# Side-chain substitutions in a minibinder against proteasome assembly chaperone 4

The target is proteasome assembly chaperone 4: MEPVSRSITLHNFCERICEQTVHFHVMGMQDGFFLWVGLSSSLSNLAVAMCSRFDSVPLSTLVLGDKSDTTSCSLAQRLAKKTKKQVFASVNIPSNDCHLMLQIEKRIKEEMEAFPDKF

The starting minibinder, our first reference, is: SPLPTAKELREFILNASIEGIKVGKRRLKNDKSLSEKERKFAKRVIKIFKKIVADLKEAIAQQ

The two are predicted to dock like this:
Amino acid sequence: MEPVSRSITLHNFCERICEQTVHFHVMGMQDGFFLWVGLSSSLSNLAVAMCSRFDSVPLSTLVLGDKSDTTSCSLAQRLAKKTKKQVFASVNIPSNDCHLMLQIEKRIKEEMEAFPDKF
Amino acid sequence: SPLPTAKELREFILNASIEGIKVGKRRLKNDKSLSEKERKFAKRVIKIFKKIVADLKEAIAQQ
């Protein structure tokens, strides 16, 4: 059991994906985690998702950013379903490159398997 | 550098959490069409963001 102030963890990694260097920053918190993924230091959006006791599909909302860009909400929702945790996601990839996002999500899941205590 | 620093991430999450509280409270006060499920979700979002704000302020105070 960790004290509230000492439960915050930081985990950073990067990967060459589709000829781009993609950076990942994870902040572990009690009952959840924050994930930033991007190509540059943009912090322009944030989505949150969490499971409901009443629905199999996690609830999600965009806290900051353009509502027409559903990438952060979709990722947060899928990861909340997978982990049953509160997920905060900030995806900072230019354009809606579906192939890149699929590879990014795959890489995130691999890191979750390798370092589950960081998520 | 393309990478946000740990300090930048903490500041972003803190500021976004404060905005999340405002958004949630505004929805509960102003949107009369919310279902009971949606109202519960908004209340839970507010509670979570309040906890994050407290945790981040405590962590910053210990530096």

Every structure and outcome here comes from computer prediction, with nothing measured in a lab.

Mutant 1. Problem: What happens on changing leucine 3 to phenylalanine in the binder's N-terminal loop? Solution: Predicted binding stays about the same. Leu3 rests against the target's His23 and His25, whereas Phe3 meets His25, Trp36 and Ser41. Nearby, binder Pro2 gains packing but loses its backbone hydrogen bond to target Ser41, while binder Pro4 leaves Ser41 and binder Phe12 leaves target Phe34. Gains and losses seem to cancel, and the reference stands.

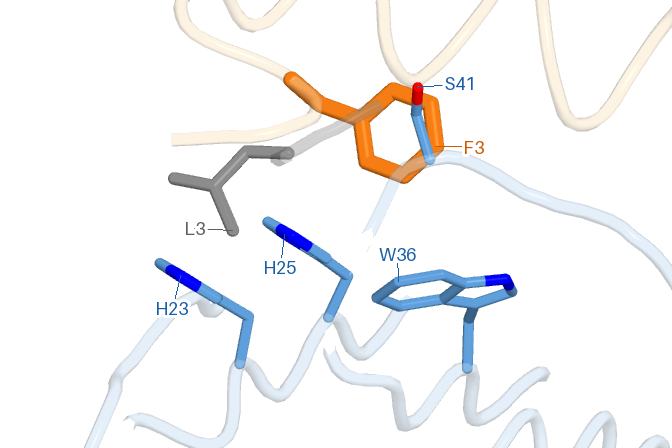
Leucine 3 to phenylalanine, with the old side chain in gray, the new one in orange, and target His23, His25, Trp36 and Ser41 in blue. Only one of the repeated predictions is pictured each time, with dashes for its possible hydrogen bonds; the text counts only contacts that most of the models share.

Mutant 2. Problem: What about the next loop position, proline 4 to phenylalanine? Solution: Computed binding goes up sharply. Phe4 keeps proline's contacts with target His25, Trp36 and Ser41 and extends to Leu43. Binder Leu3 gains target Trp36 and Ser40, although binder Pro2 gives up Ser40 and its hydrogen bond to Ser41. A large ring probably covers this aromatic patch better, and removing proline may let the loop settle differently. This mutant becomes the reference.

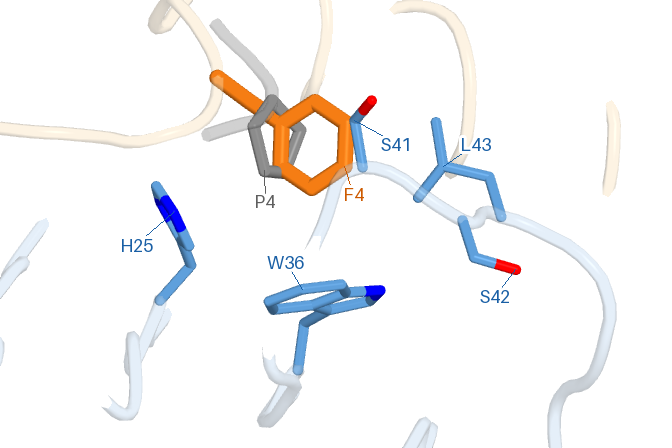
Proline 4 to phenylalanine, beside target His25, Trp36, Ser41, Ser42 and Leu43.

Mutant 3. Problem: Does changing lysine 51 to histidine, in the binder's second helix, matter? Solution: The prediction hardly moves. Lys51 only grazes target Gln30, and His51 finds no lasting partner, so little changes at the interface. The reference keeps its lysine.

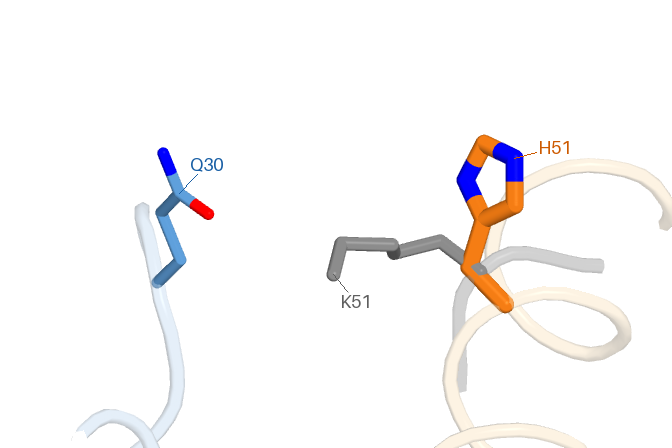
Lysine 51 to histidine, near target Gln30.

Mutant 4. Problem: How does serine 1 to asparagine, at the binder's very tip, fare? Solution: It ties with the reference in silico and is set aside. Either residue merely brushes target His23, which suggests that this end of the chain contributes little.

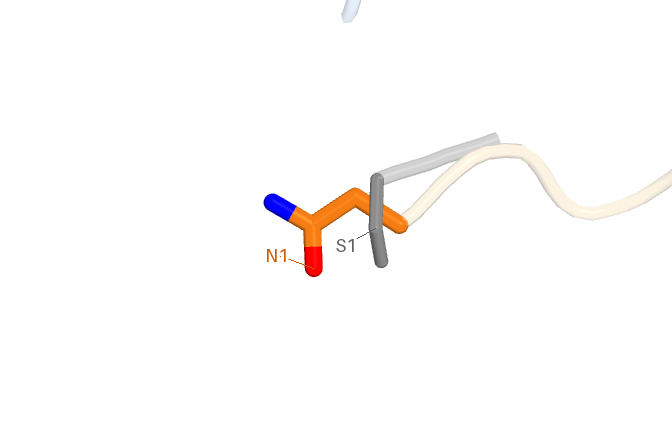
Serine 1 to asparagine, with no target residue close enough to draw.

Mutant 5. Problem: What follows from changing glutamate 19 to glutamine in the first helix? Solution: Predicted affinity is essentially unchanged. Glu19 lies against target Leu64, while Gln19 makes only a glancing contact with target Val63. Neither the negative charge nor that bit of packing appears decisive, and Glu19 stays.

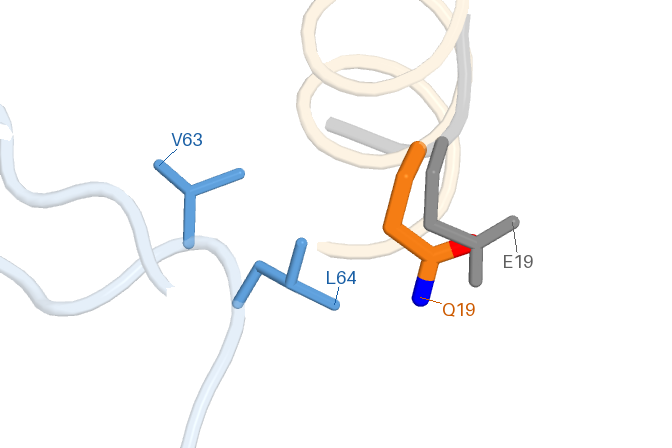
Glutamate 19 to glutamine, with target Val63 and Leu64.

Mutant 6. Problem: Back on the second helix, what does lysine 51 to tyrosine do? Solution: This mutant underperforms in silico and is dropped. The faint contact between Lys51 and target Gln30 disappears, and Tyr51 makes no stable contact of its own. Histidine loses the same contact without a penalty, so the contacts do not explain this result.

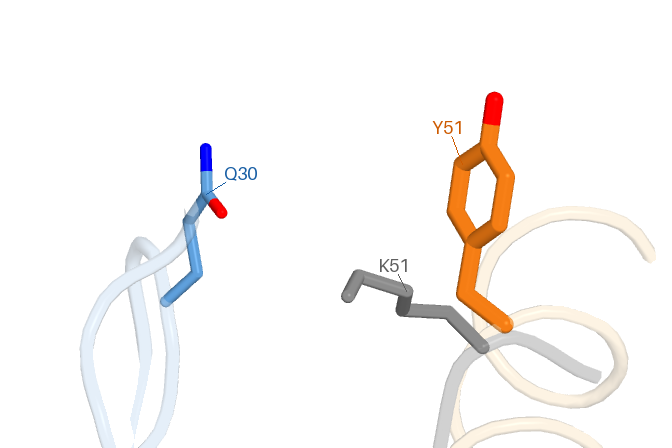
Lysine 51 to tyrosine, near target Gln30.

Mutant 7. Problem: How does the loop respond to changing leucine 3 to histidine? Solution: Computed binding goes down steeply. In the reference, Leu3 nestles among target His23, Trp36, Ser40 and Ser41. With histidine, the binder cannot be placed reliably on the target, so there are no new contacts to inspect. A rigid, polar ring may be a poor substitute for leucine's aliphatic carbons against Trp36. Leu3 stays.

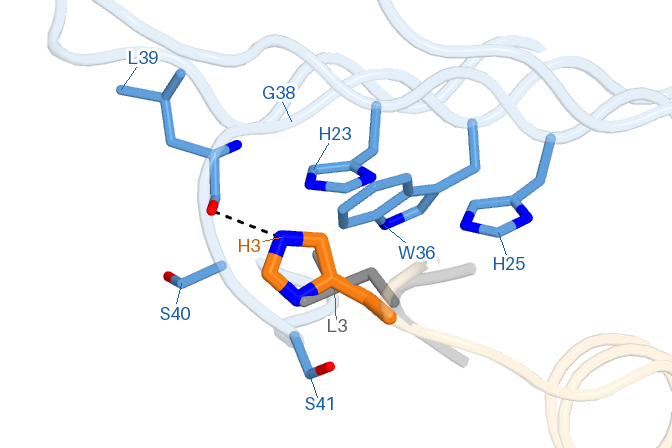
Leucine 3 to histidine, among target residues including His23, Trp36, Ser40 and Ser41.

Mutant 8. Problem: What is the effect of leucine 9 to glutamate in the first helix? Solution: The mutant comes out level in the prediction. Leu9 touches target His25. Glu9 keeps that contact, adds a hydrogen bond to it and reaches target Leu10, while the binder's own Asp55 picks up target Ile8. The cost of partly burying a charge may offset these additions. The reference is unchanged.

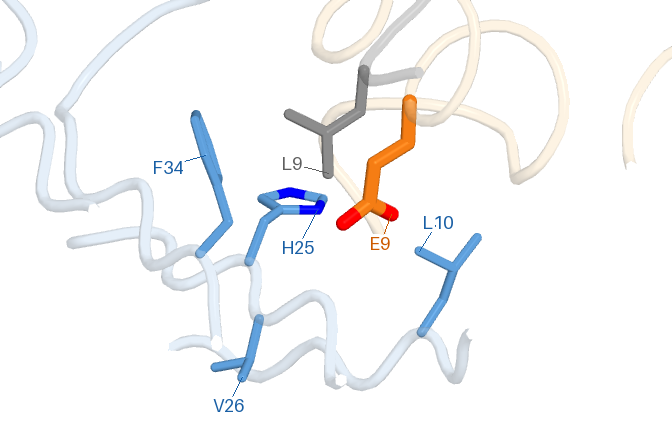
Leucine 9 to glutamate, with target Leu10, His25, Val26 and Phe34.

Mutant 9. Problem: What if two loop substitutions come together, proline 2 to serine and leucine 3 to glutamine? Solution: The pair is predicted to impair binding severely and is discarded. Pro2 only skims target His25, whereas Leu3 sits against target His23, Trp36, Ser40 and Ser41. The mutant yields no trustworthy bound structure. Losing leucine's packing is a plausible cause, but neither substitution is tested alone.

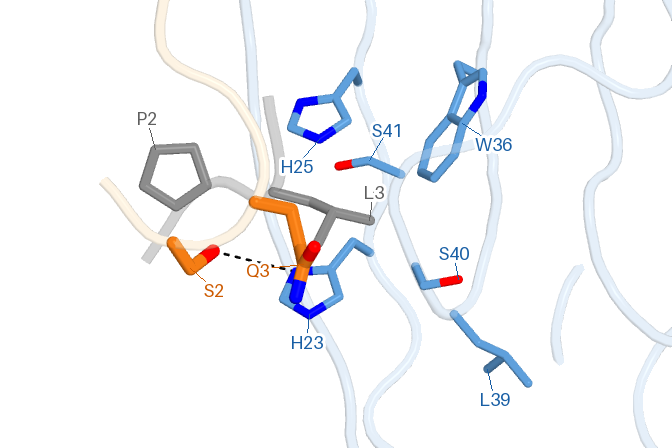
Proline 2 to serine and leucine 3 to glutamine, near target residues including His23, His25 and Trp36.

Mutant 10. Problem: How does phenylalanine 4 to threonine in the loop fare alongside lysine 37 to histidine in the second helix? Solution: The mutant comes out behind in the prediction. Thr4 holds none of the ring's contacts with target His25, Trp36, Ser41 and Leu43, and His37 loses the salt bridge to target Asp55. Binder Leu3 also slips off target His23 and Ser40, though binder Pro2 gains Ser41. Either substitution could be responsible, and neither is kept.

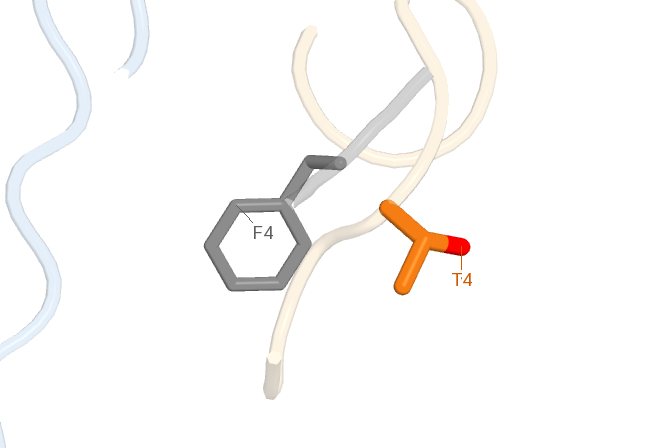
Phenylalanine 4 to threonine, with the old binder laid onto the new pose and no target residue near enough to draw.

Mutant 11. Problem: What comes of glycine 20 to isoleucine in the first helix plus leucine 56 to methionine in the second? Solution: Predicted affinity decreases greatly, so the reference stands. Gly20 lies just within reach of target Val63, and Leu56 leans on target Ile8 and Met27. The mutant's placement is too uncertain to read contacts from. There may be no room for a branched side chain at position 20, but the methionine could also be at fault.

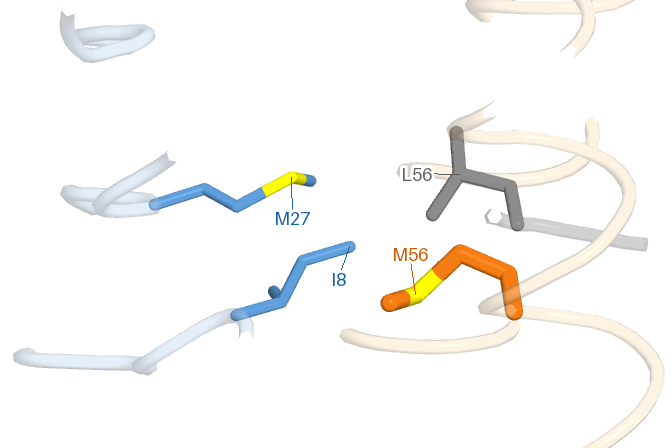
Leucine 56 to methionine, with target Ile8 and Met27.

Mutant 12. Problem: Within the second helix, what do lysine 37 to histidine and phenylalanine 49 to tyrosine do together? Solution: They fall far behind in the prediction and are not retained. In the reference, Lys37 pairs with target Asp55, and Phe49 presses on target Val63 and Phe88. No dependable complex emerges for the mutant. Disturbing a salt bridge and a hydrophobic contact at once may be more than this helix can absorb.

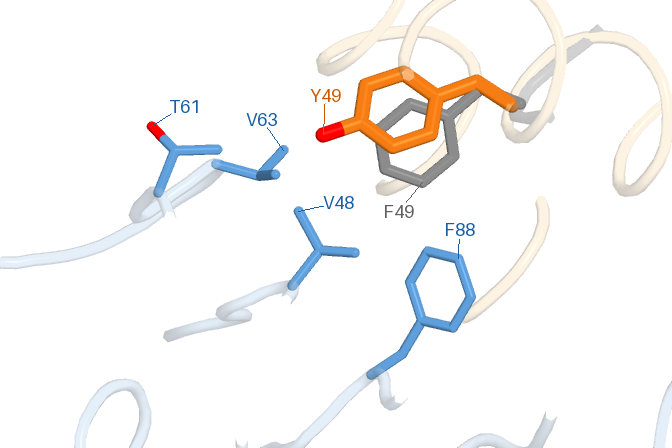
Phenylalanine 49 to tyrosine, with the mutant laid onto the reference pose beside target Val48, Thr61, Val63 and Phe88.

Mutant 13. Problem: And what does phenylalanine 49 to tyrosine do alone? Solution: Computed binding goes down, though less than with the pair. Tyr49 meets the same target residues as Phe49, Val63 and Phe88, so no lost contact accounts for the drop. The added hydroxyl is probably unwelcome in these nonpolar surroundings. The comparison also suggests that replacing Lys37 adds to the damage in mutant 12. Phe49 stays.

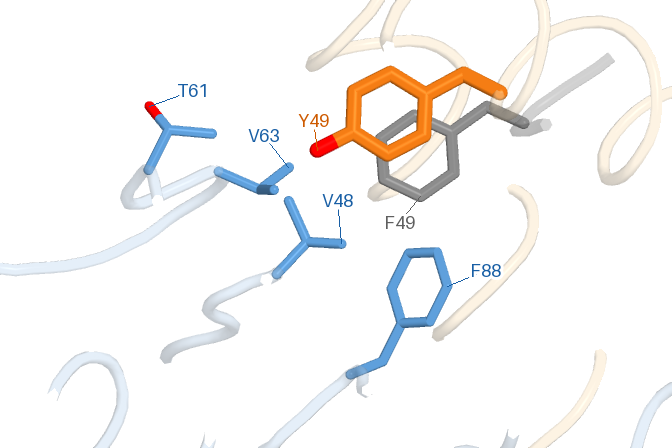
Phenylalanine 49 to tyrosine, with target Val48, Thr61, Val63 and Phe88.

Mutant 14. Problem: What results from phenylalanine 4 to asparagine in the loop with phenylalanine 41 to leucine in the second helix? Solution: The mutant underperforms badly in silico and is dropped. Phe4 covers target His25, Trp36, Ser41 and Leu43, while Phe41 spans target Met50, Leu59, Ser60 and Thr61. Without the two rings, the prediction finds no convincing way to seat the binder. Separate patches probably lose packing, but their shares of the effect are unknown.

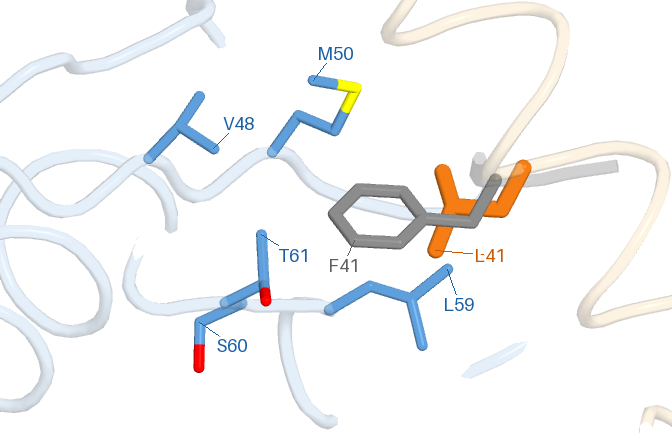
Phenylalanine 41 to leucine, with the mutant laid onto the reference pose beside target Val48, Met50, Leu59, Ser60 and Thr61.

Mutant 15. Problem: Returning to the first helix, how does leucine 9 to phenylalanine fare? Solution: Predicted affinity increases greatly. Where Leu9 reaches only target His25, Phe9 also lies against Leu10, Val26, Met27 and Trp36. Hydrogen bonds appear elsewhere too, from the backbone of binder Phe4 to target His25 and from binder Arg27 to target Thr61. A broad, nonpolar ring seems to cover these strands better than either leucine or glutamate. This mutant, carrying Phe4 and Phe9, is the new reference.

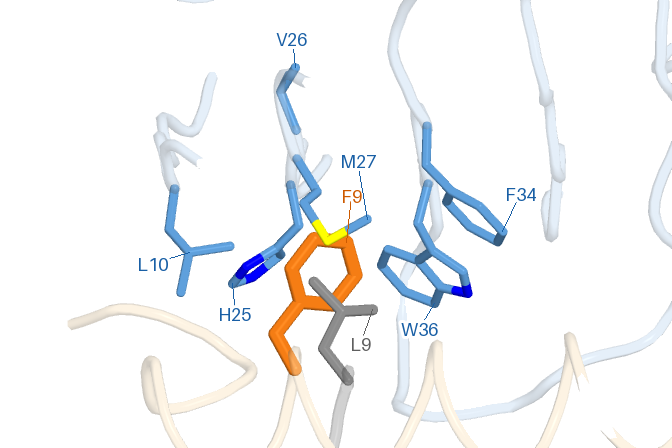
Leucine 9 to phenylalanine, with target Leu10, His25, Val26, Met27, Phe34 and Trp36.

Mutant 16. Problem: One helical turn along, what about isoleucine 13 to phenylalanine? Solution: The substitution is predicted to improve binding. Ile13 contacts target Met27 and Phe34, and Phe13 keeps both while adding Met29, Leu46 and Phe88. Binder Phe9 gains target Phe34, although binder Ile48 loses target Phe88. The larger side chain likely fills hydrophobic space that isoleucine leaves open. Phe13 joins the reference.

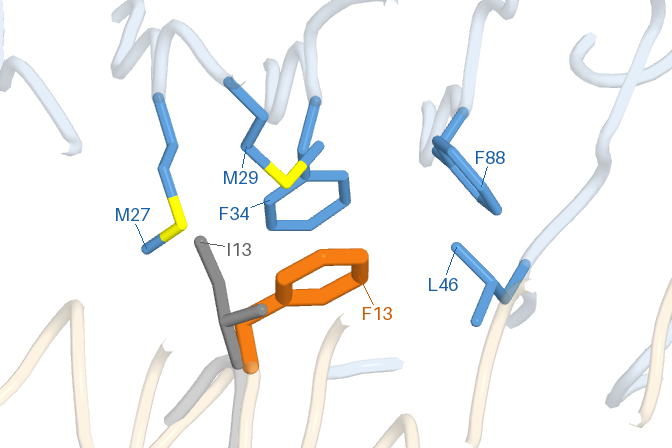
Isoleucine 13 to phenylalanine, with target Met27, Met29, Phe34, Leu46 and Phe88.

Mutant 17. Problem: What happens when the first helix takes both phenylalanine 12 to leucine and glycine 24 to leucine? Solution: The pair outperforms the reference in silico. Phe12 touches target Phe34, Trp36, Ser42 and Leu43, of which Leu12 keeps only Leu43. Gly24 has no steady partner, and Leu24 just grazes target Val63. Elsewhere, binder Ala16 gains target Leu43, binder Lys37 gains target Leu59, and binder Arg27 hydrogen-bonds to the backbone of target Leu62. The helix may seat better, or be steadier without the glycine, but neither substitution can be credited alone. Both are carried forward.

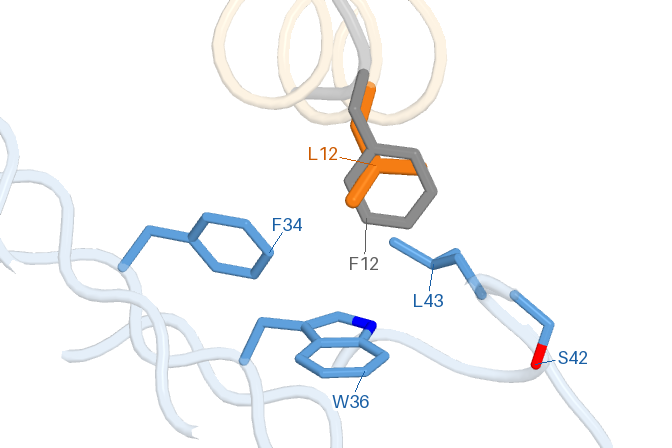
Phenylalanine 12 to leucine, with target Phe34, Trp36, Ser42 and Leu43.

Mutant 18. Problem: Does proline 2 to leucine, in the loop, make a difference? Solution: Computed binding holds steady. Pro2 brushes target Asn12 and His25, and Leu2 settles more firmly on Asn12. However, the backbones of binder Leu3 and Phe4 lose their hydrogen bonds to target His25, which may cancel the gain. The reference keeps Pro2.

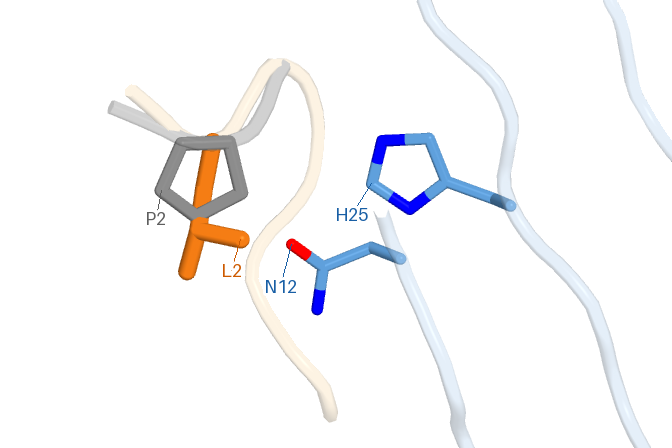
Proline 2 to leucine, with target Asn12 and His25.

Mutant 19. Problem: What is the effect of leucine 3 to lysine in the loop with arginine 10 to tyrosine in the first helix? Solution: The prediction is about even, and neither substitution is adopted. Lys3 retains leucine's packing with target His23 and Trp36 and its backbone hydrogen bond to His25, trading Ser40 and Ser41 for a hydrogen bond to the backbone of Leu39. Tyr10 keeps arginine's contact with target Leu10 and adds Ile8 and Met27, while binder Leu56 loses Ile8. Lysine's long aliphatic stem may stand in for leucine, though tyrosine could be masking a cost.

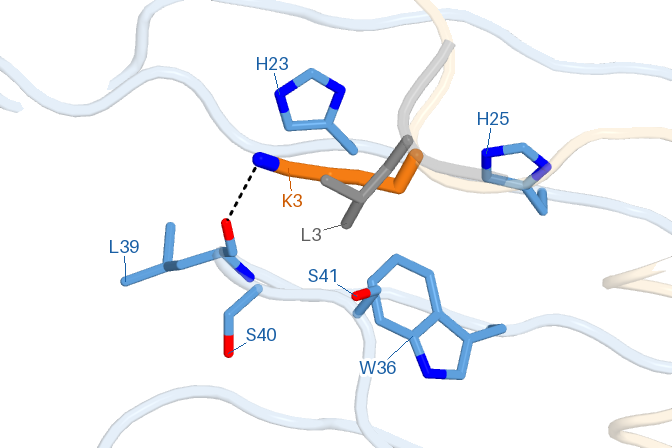
Leucine 3 to lysine, with target His23, His25, Trp36, Leu39, Ser40 and Ser41.

The best design overall is mutant 17, which comes out far ahead of the start in the prediction and has a confidently modelled interface. It combines proline 4 to phenylalanine, leucine 9 to phenylalanine, phenylalanine 12 to leucine, isoleucine 13 to phenylalanine and glycine 24 to leucine.

Its sequence is: SPLFTAKEFRELFLNASIEGIKVLKRRLKNDKSLSEKERKFAKRVIKIFKKIVADLKEAIAQQ

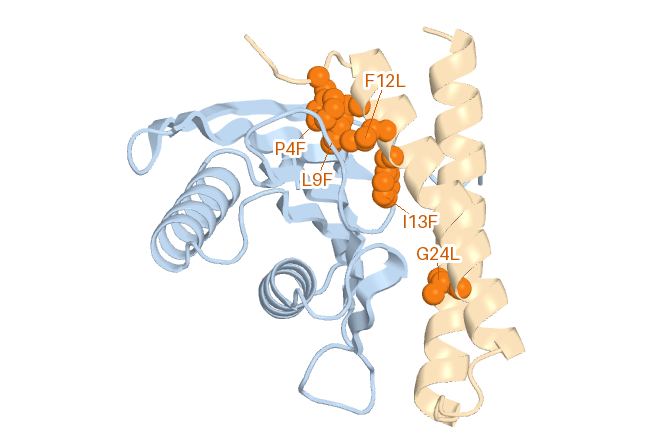
The final complex, with the target in pale blue, the binder in pale orange and the side chains that differ from the start as orange spheres.

So what does this target want from a binder? The predictions favor large, nonpolar rings laid over its strands. On the binder, that means Phe4 against target His25 and Trp36, Phe9 across the neighboring surface around Met27, and Phe13 among Met29, Phe34, Leu46 and Phe88. In the binder's loop, leucine suits position 3, and the backbone at positions 3 and 4 hydrogen-bonds to target His25. Bigger is not always better, since the smaller Leu12 is favored when paired with Leu24.

The predictions also favor keeping the second helix's contacts: binder Phe41 on the patch around target Met50 and Leu59, Phe49 against target Val63 and Phe88, and a positive Lys37 opposite target Asp55. The evidence for positions 37 and 41 comes only from paired substitutions.

They argue against histidine at binder position 3 and tyrosine at 49 or 51. Less certainly, because these are tested only in pairs, they disfavor small polar residues at 4, Ser2 with Gln3, and Ile20 with Met56. Single substitutions at positions 1, 2 and 19 leave predicted binding about where it was, and the largest predicted gains come from covering the surface around the target's His25 and Trp36 with phenylalanine.